Side-chain edits to a minibinder against an IS200/IS605 family transposase

A phenylalanine projects from a beta strand of the target, a bacterial IS200/IS605 family transposase, and offers its flat, oily ring to a binder. The binder here has 68 residues folded into two helices. Every structure and every effect on binding described below comes from a prediction model, and none from a laboratory test.

Target sequence: MPSTHLSLHYHVVFSTKDRIRSIQRDWRARLHAYLGGIAQNLNGIPEAIGGVEDHVHLLLGLRATHCLADVIRDLKANSSGWVHKETGDPAFAWQEGYGAFTVSAQLTGQVREYIAKQEEHHRVRTFQEEYVEFLKRGMVEYDERYLW

Starting binder sequence: GHKALMKRLHVLMEQYIDAEDFLEWLQENKTGENAEDADALIQLVQDMLERLDQGMQDTMAALAALAQ

Predicted complex (target, then binder):
């Protein structure tokens, strides 16, 4: 019978609640290290972790026995607690939901580079500006005071 | 209700913007011997963007229906 070897790599993205720019540079690297520690404790492999003030990117090597949703839930819950304790910010929260993409083993190097360069990316507009513009184009009624 | 739909729309838009940035990066950085695997990943992200766009359109339609 043929031997089956699975290489399970995920590019995972999740954001601060309402994409508030709360992940300050003076503790960002420690947050990323803490997320890596959580992943290791779950028996995953944190291949790369990065991000900016309003979201994180993780490249994770996981086993077939992992449930991705459970891993992400634990990453969010434990890191949120760490942020509360480390920064004294009781309002810090992650946004519900996440993005995830499977990554072939041959492409993990490219994804690792993308994650490492997150702070070098430039955006012309903030997420808030793009979201409001999207709502206007879709003609969705909203009150700016309560979007966030 | 309206709150739940606005929350869903916000989450979908976050995922869309992040996937779109990744797609642009993949397209700009496709080189070398792994171009075929890069093309496959690009297609997967493009498929994801289509599903996210449909989800956002469906959510907007539901919001519009509640307003009427």
């Amino acid at each position: 019978m043929p031997s089956t070897h699975l290489s399970l790599h995920y590019h995972v993205v999740f954001s601060t609640k309402d994409r508030i720019r709360s992940i300050q540079r003076d503790w960002r690297a420690r947050l990323h290290a803490y997320l890596g520690g959580i992943a290791q404790n779950l028996n995953g492999i944190p291949e790369a972790i990065g991000g900016v003030e309003d979201h994180v990117h993780l490249l994770l090597g996981l086993r077939a026995t992992h449930c991705l949703a459970d891993v992400i839930r634990d990453l969010k819950a434990n890191s949120s607690g760490w942020v509360h304790k480390e920064t004294g910010d009781p309002a810090f929260a992650w946004q519900e939901g996440y993005g995830a993409f499977t990554v072939s083993a041959q492409l993990t190097g490219q994804v690792r580079e993308y994650i490492a360069k997150q702070e070098e990316h430039h955006r012309v507009r903030t997420f808030q500006e793009e979201y409001v513009e999207f709502l206007k184009r879709g003609m969705v009624e909203y009150d700016e005071r309560y979007l966030w | 209700g309206h709150k739940a739909l606005m929350k869903r729309l916000h989450v979908l838009m976050e995922q869309y913007i992040d996937a779109e940035d990744f797609l642009e990066w993949l397209q700009e950085n496709k080189t070398g011997e792994n171009a075929e695997d890069a093309d496959a990943l690009i297609q997967l992200v493009q498929d994801m963007l289509e599903r996210l766009d449909q989800g956002m359109q469906d959510t907007m339609a539901a919001l519009a229906a509640l307003a009427q």

That ring is the target's Phe101, which meets binder Phe22 from the first helix and Met48 from the second. The first helix also runs past the target's Tyr114, a charged loop carrying Asp18 and Arg19, and an aromatic patch of Phe127, Tyr131 and Phe134. Each variant makes one edit to the binder and is compared with the running best, initially the starting design.

Ile17→Met, in the first helix, leaves predicted engagement of the target about the same. Both side chains lie against the target's Phe127 and Glu130, so a flexible hydrophobic group seems to serve as well as a branched one. Ile17 stays.

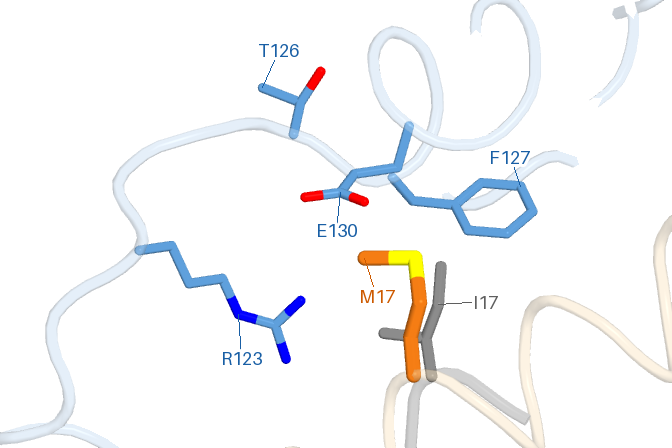
Ile17→Met near target Phe127 and Glu130, with the old side chain gray, the new one orange and target residues blue. Dashes in these pictures mark polar contacts in a single prediction; a bond that most other predictions lack is treated as absent in the text.

The Asp37→Tyr substitution, in the second helix, reduces predicted affinity. Aspartate rests against the target's Leu107, whereas the tyrosine variant cannot be placed reliably on the target. With no dependable new contacts to inspect, the cause remains open, and Asp37 is kept.

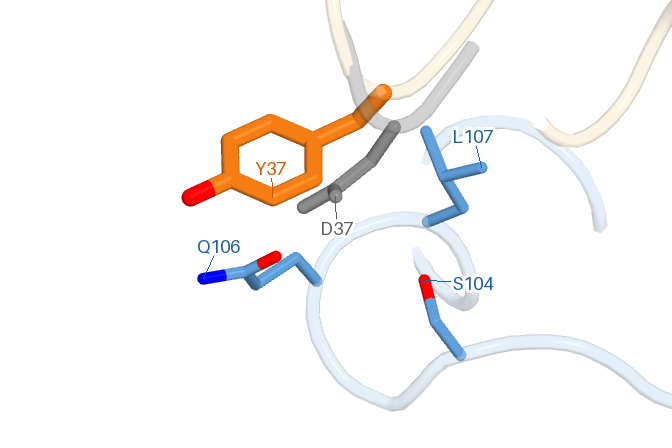
Asp37→Tyr laid onto the earlier pose, beside target Ser104, Gln106 and Leu107.

The next change is Trp25→Val, and the computed verdict is destabilizing for binding. This first-helix tryptophan spreads across the target's Glu113, Tyr114 and His121. Valine probably falls short of the surface that the broad indole ring covers, and the binder's position becomes uncertain. Trp25 remains.

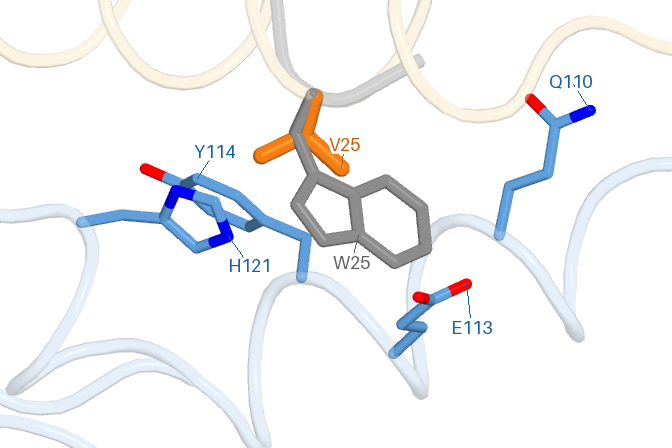
Trp25→Val with target Glu113, Tyr114 and His121.

If Val45→Asn is introduced in the second helix, binding is expected to change little. Valine only grazes the target's Phe101, while asparagine settles against it. Elsewhere, binder Lys7 gains a salt bridge to target Asp18 and binder Gln15 loses a hydrogen bond to the backbone of target Tyr98. Gains and losses may cancel, and Val45 stays.

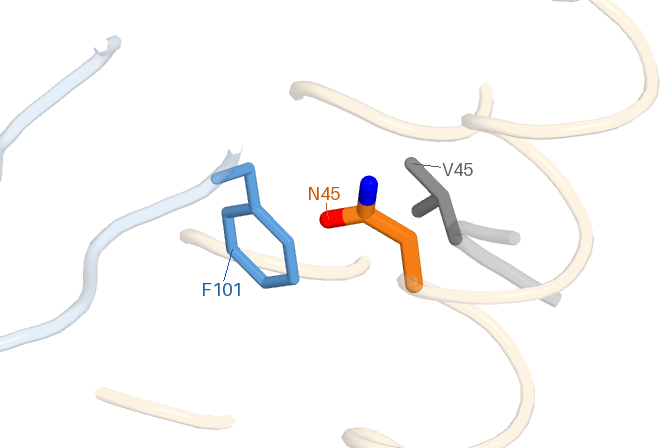
Val45→Asn beside target Phe101.

The predicted outcome of Asp18→Trp, in the binder's first helix, is no clear change. Aspartate touches the target's Val13 and forms salt bridges with its Arg19 and Arg123. Tryptophan gives up the bridges but covers target Val13, His57 and Phe101, apparently an even trade of charge pairing for buried surface. The edit is set aside.

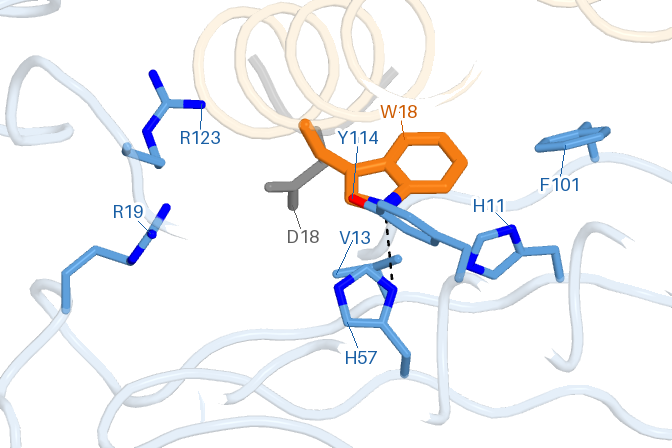
Binder Asp18→Trp among target Val13, Arg19, His57, Phe101 and Arg123.

Substituting Phe22→Arg lowers modelled affinity. The phenylalanine nestles among the rings of the target's His11, Phe101 and Tyr114, and with arginine no trustworthy arrangement emerges. A likely reason is that a charged group pays heavily to shed its water in this aromatic pocket. Phe22 is retained.

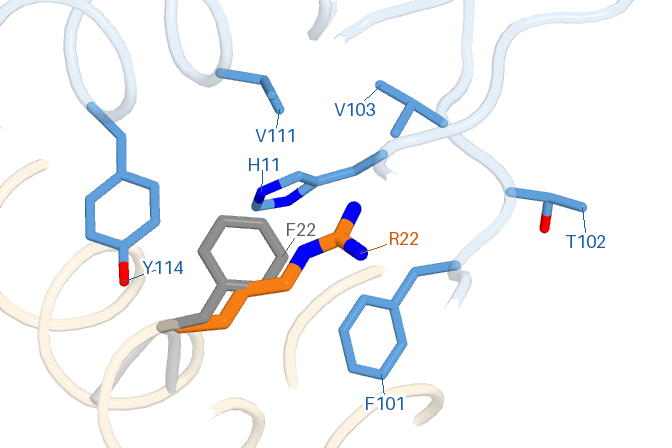
Phe22→Arg laid onto the earlier pose, with target His11, Phe101 and Tyr114.

For Glu14→His, in the first helix, the predicted verdict is stabilizing. Glutamate hydrogen-bonds to the target's Ser15 and lies against its Arg19 and Phe127. Histidine keeps the Arg19 contact and hydrogen-bonds to target Glu130, an acidic neighbour that may welcome the removal of a negative charge. The binder also shifts, bringing its Val11 onto target Asp18 and Arg19, so the benefit need not be wholly local. His14 enters the running best.

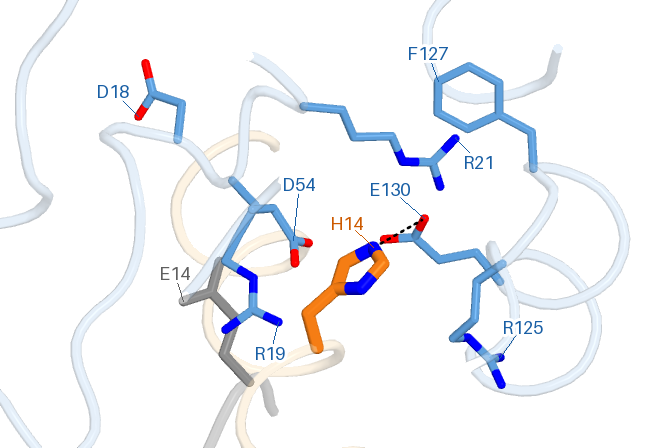
Glu14→His with target Arg19, Phe127 and Glu130.

If Leu44→Gln is added in the second helix, a large improvement in binding is predicted. Leucine merely brushes the target's Phe101 and Thr102. Glutamine lies against both and hydrogen-bonds to the backbone and side chain of Thr102. Its amide can satisfy polar groups on this strand as a hydrocarbon cannot, which plausibly explains the gain. Gln44 is carried forward with His14.

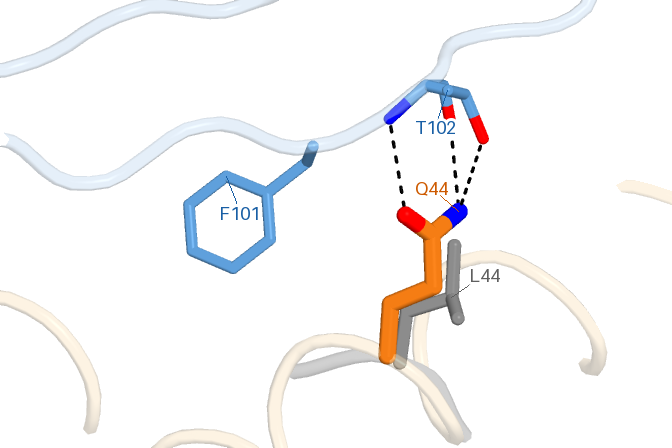
Leu44→Gln beside target Phe101 and Thr102.

The outcome of Val11→Lys, in the first helix, is a large loss of predicted engagement. Valine sits against the target's Asp18, Arg19 and Gln95, and lysine keeps only Gln95. A long, charged chain seems a poor substitute for a compact nonpolar one, particularly beside an arginine. Val11 stays.

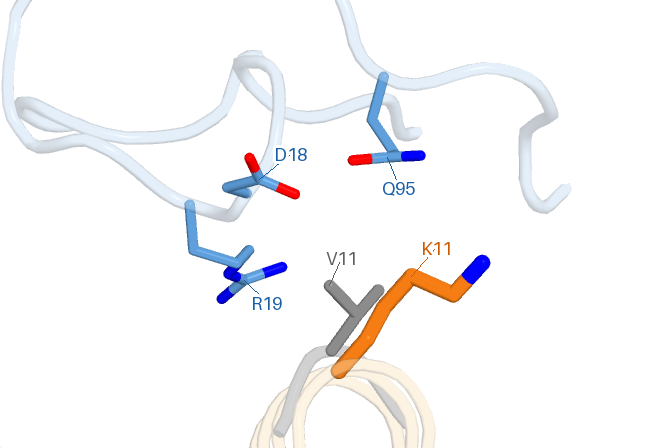
Val11→Lys with target Asp18, Arg19 and Gln95.

The Met13→Phe substitution is roughly neutral for predicted affinity. From the first helix, methionine contacts the target's Glu130, Tyr131 and Phe134, and phenylalanine adds Phe127. However, the binder moves and its Lys7 loses the salt bridge to target Asp18, perhaps offsetting the extra aromatic contact. Met13 is kept.

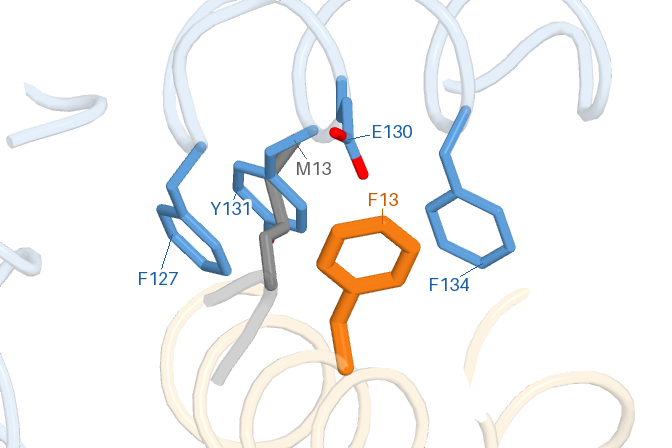
Met13→Phe against target Phe127, Glu130, Tyr131 and Phe134.

With Asp37→Ser, the computed verdict is neutral for binding. In the running best, aspartate touches the target's Ser104, Gln106 and Leu107. Serine lets go of Gln106 but hydrogen-bonds to Ser104 and still meets Leu107, suggesting that the negative charge is dispensable. The running best is unchanged.

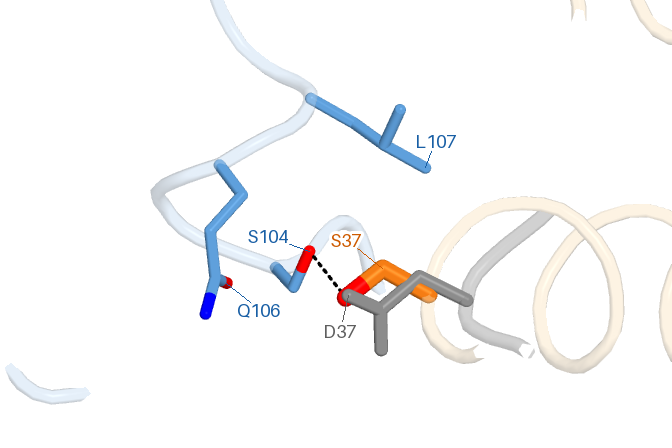
Asp37→Ser near target Ser104, Gln106 and Leu107.

If Met56→Val is made in the second helix, modelled binding stays much the same. Either residue reaches the target's Phe134, so the shorter hydrophobic side chain appears sufficient for this contact. Met56 remains.

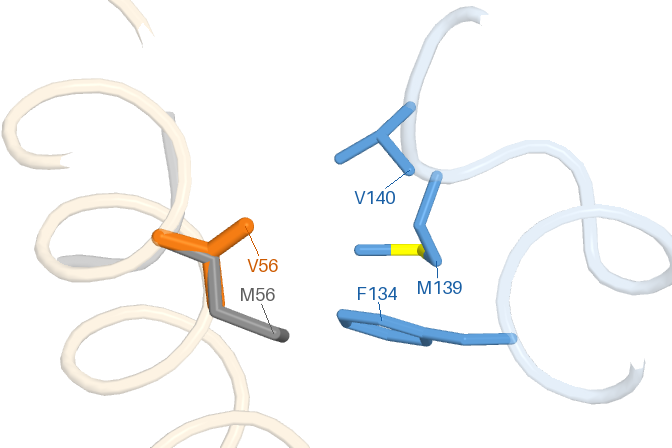
Met56→Val with target Phe134, Met139 and Val140.

Leu63→Pro makes no appreciable difference to predicted engagement. Neither residue holds a consistent contact with the target. Proline usually disrupts a helix, but this close to the end of the second helix any distortion may spare the interface. The edit is not adopted.

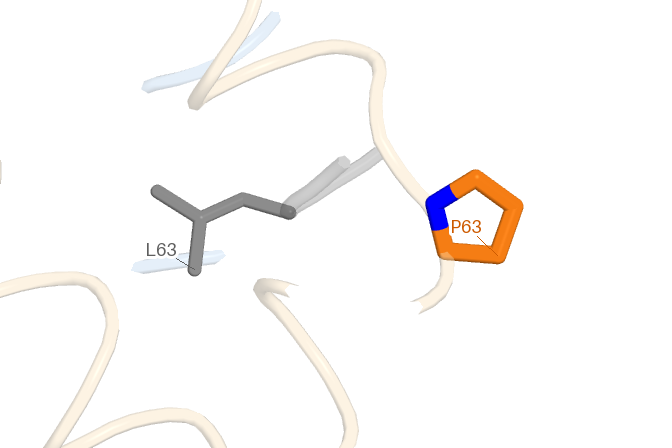
Leu63→Pro with the old binder laid onto the new pose and no target residue near enough to draw.

The Val11→Thr substitution sharply reduces predicted affinity. Valine's contacts with target Asp18 and Arg19 disappear, the binder shifts, and threonine only skims target Gln95, Glu96 and Gly97. Binder Lys7 also loses its salt bridge and ends up near the like-charged target Lys17. Threonine is nearly valine's shape, with a hydroxyl in place of a methyl, so this result and the lysine one both point to a need for nonpolar character. Val11 is retained.

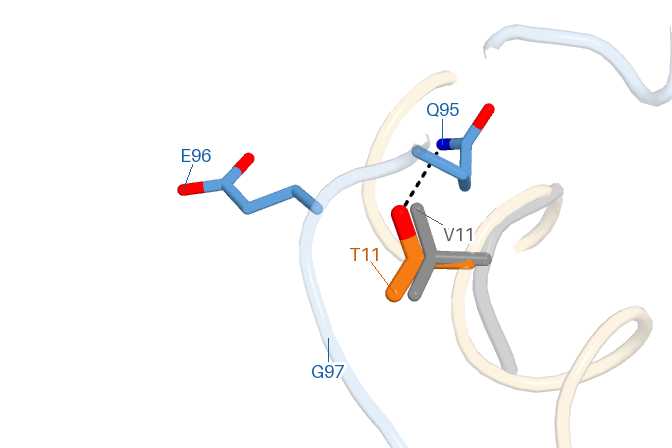
Val11→Thr with the old binder laid onto the new pose, near target Gln95, Glu96 and Gly97.

For Asp37→Trp, the modelled verdict is neutral. Tryptophan keeps aspartate's contacts with the target's Ser104 and Gln106 but not Leu107. Since both serine and this large ring are tolerated, neither bulk nor loss of charge alone explains the earlier tyrosine result. Asp37 stays.

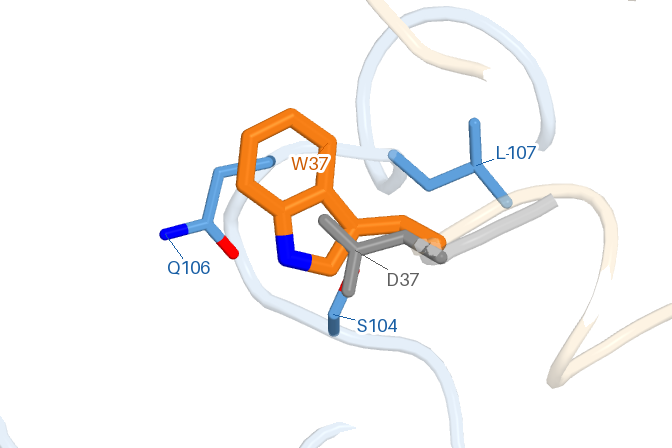
Asp37→Trp beside target Ser104, Gln106 and Leu107.

If Leu41→Arg is introduced in the second helix, binding is expected to suffer greatly. Leucine lies against the target's Phe101 and Leu107, and the arginine variant finds no convincing placement. A longer, charged side chain probably fits this hydrophobic spot badly. Leu41 is kept.

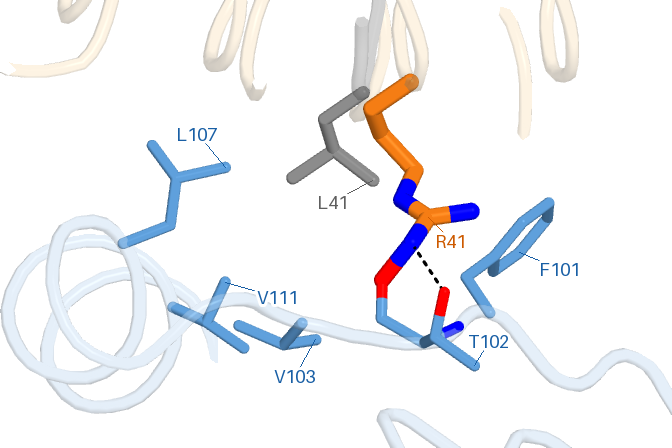
Leu41→Arg with target Phe101, Val103, Leu107 and Val111.

The outcome of His10→Val, in the first helix, is little change in computed engagement. Histidine touches the target's Arg19 and Phe127, whereas valine meets its Lys136 instead. That partners can be swapped so cheaply suggests that the histidine's contacts are not essential. His10 remains.

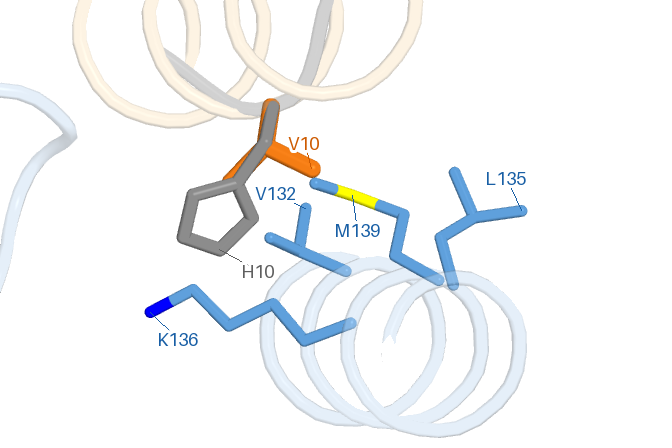
His10→Val with the old binder laid onto the new pose, near target Leu135 and Lys136.

The His14→Ser substitution enhances predicted affinity. Histidine's hydrogen bond to target Glu130 gives way to side-chain and backbone hydrogen bonding with target Arg19, plus contact with target Phe127. The binder shifts, returning its Met6 and Leu9 to target Leu135. A small, uncharged polar residue may let the first helix seat more comfortably. Ser14 replaces His14 in the running best, alongside Gln44.

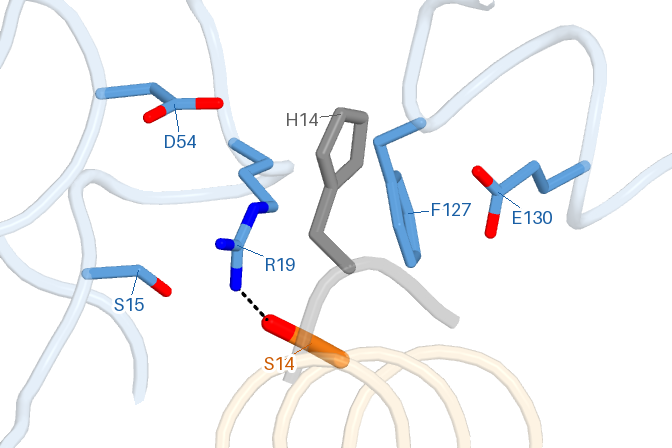
His14→Ser with target Arg19, Phe127 and Glu130.

With Leu41→Phe, the predicted verdict is strongly destabilizing. Leucine here touches the target's Leu107, while phenylalanine also reaches its Val103 and Val111, and binder Asp37 loses contact with target Ser104. These contacts do not readily explain so large a loss. Taken with the arginine result, it suggests limited room for anything bigger than leucine. Leu41 stays.

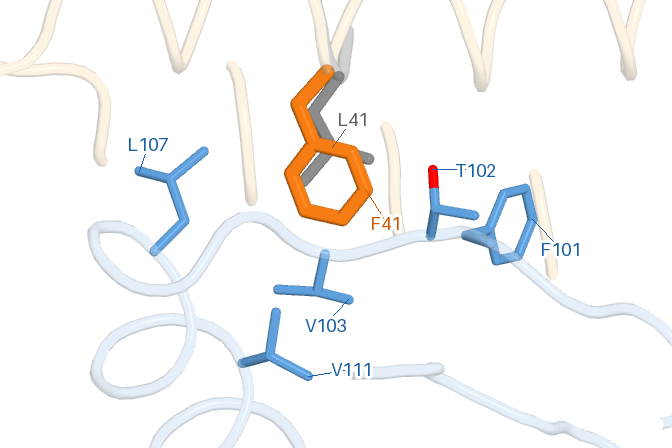
Leu41→Phe among target Val103, Leu107 and Val111.

The best design overall carries Glu14→Ser, reached by way of histidine, and Leu44→Gln. It is predicted to bind far better than the start, with a confidently modelled interface.

Final binder sequence: GHKALMKRLHVLMSQYIDAEDFLEWLQENKTGENAEDADALIQQVQDMLERLDQGMQDTMAALAALAQ

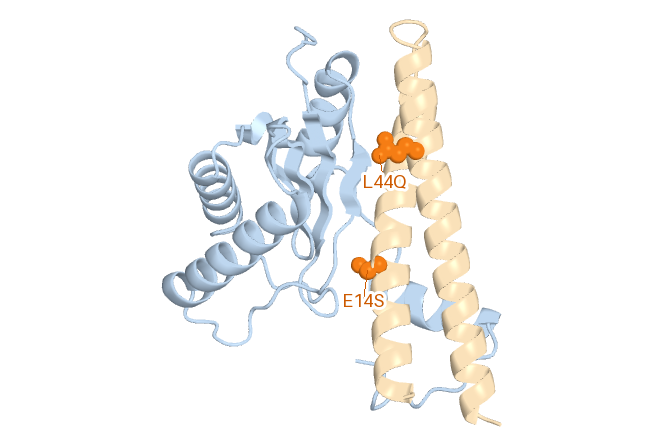
The final complex, with the target pale blue, the binder pale orange and the changed side chains, Ser14 and Gln44, as orange spheres.

Against this target, the predictions favor a hydrophobic core with well-placed, uncharged hydrogen-bonding groups. On the binder, that means aromatic Phe22 among the target's His11, Phe101 and Tyr114, broad Trp25 over target Tyr114, moderately sized Leu41 against target Leu107, and compact, nonpolar Val11 beside target Gln95. The favored polar residues are glutamine at position 44, bonding to target Thr102, and serine at position 14, bonding to target Arg19.

Binder positions 13, 17 and 56 cover the target's aromatic patch and accept the other hydrophobic residues tried, while positions 10, 18, 45 and 63 each tolerate a quite different side chain without predicted gain. Position 37 accepts serine or tryptophan, though not tyrosine. The predictions argue against arginine at 22 or 41, shrinking Trp25 to valine, a polar or charged residue at 11, and phenylalanine at 41, even though that ring touches more of the target.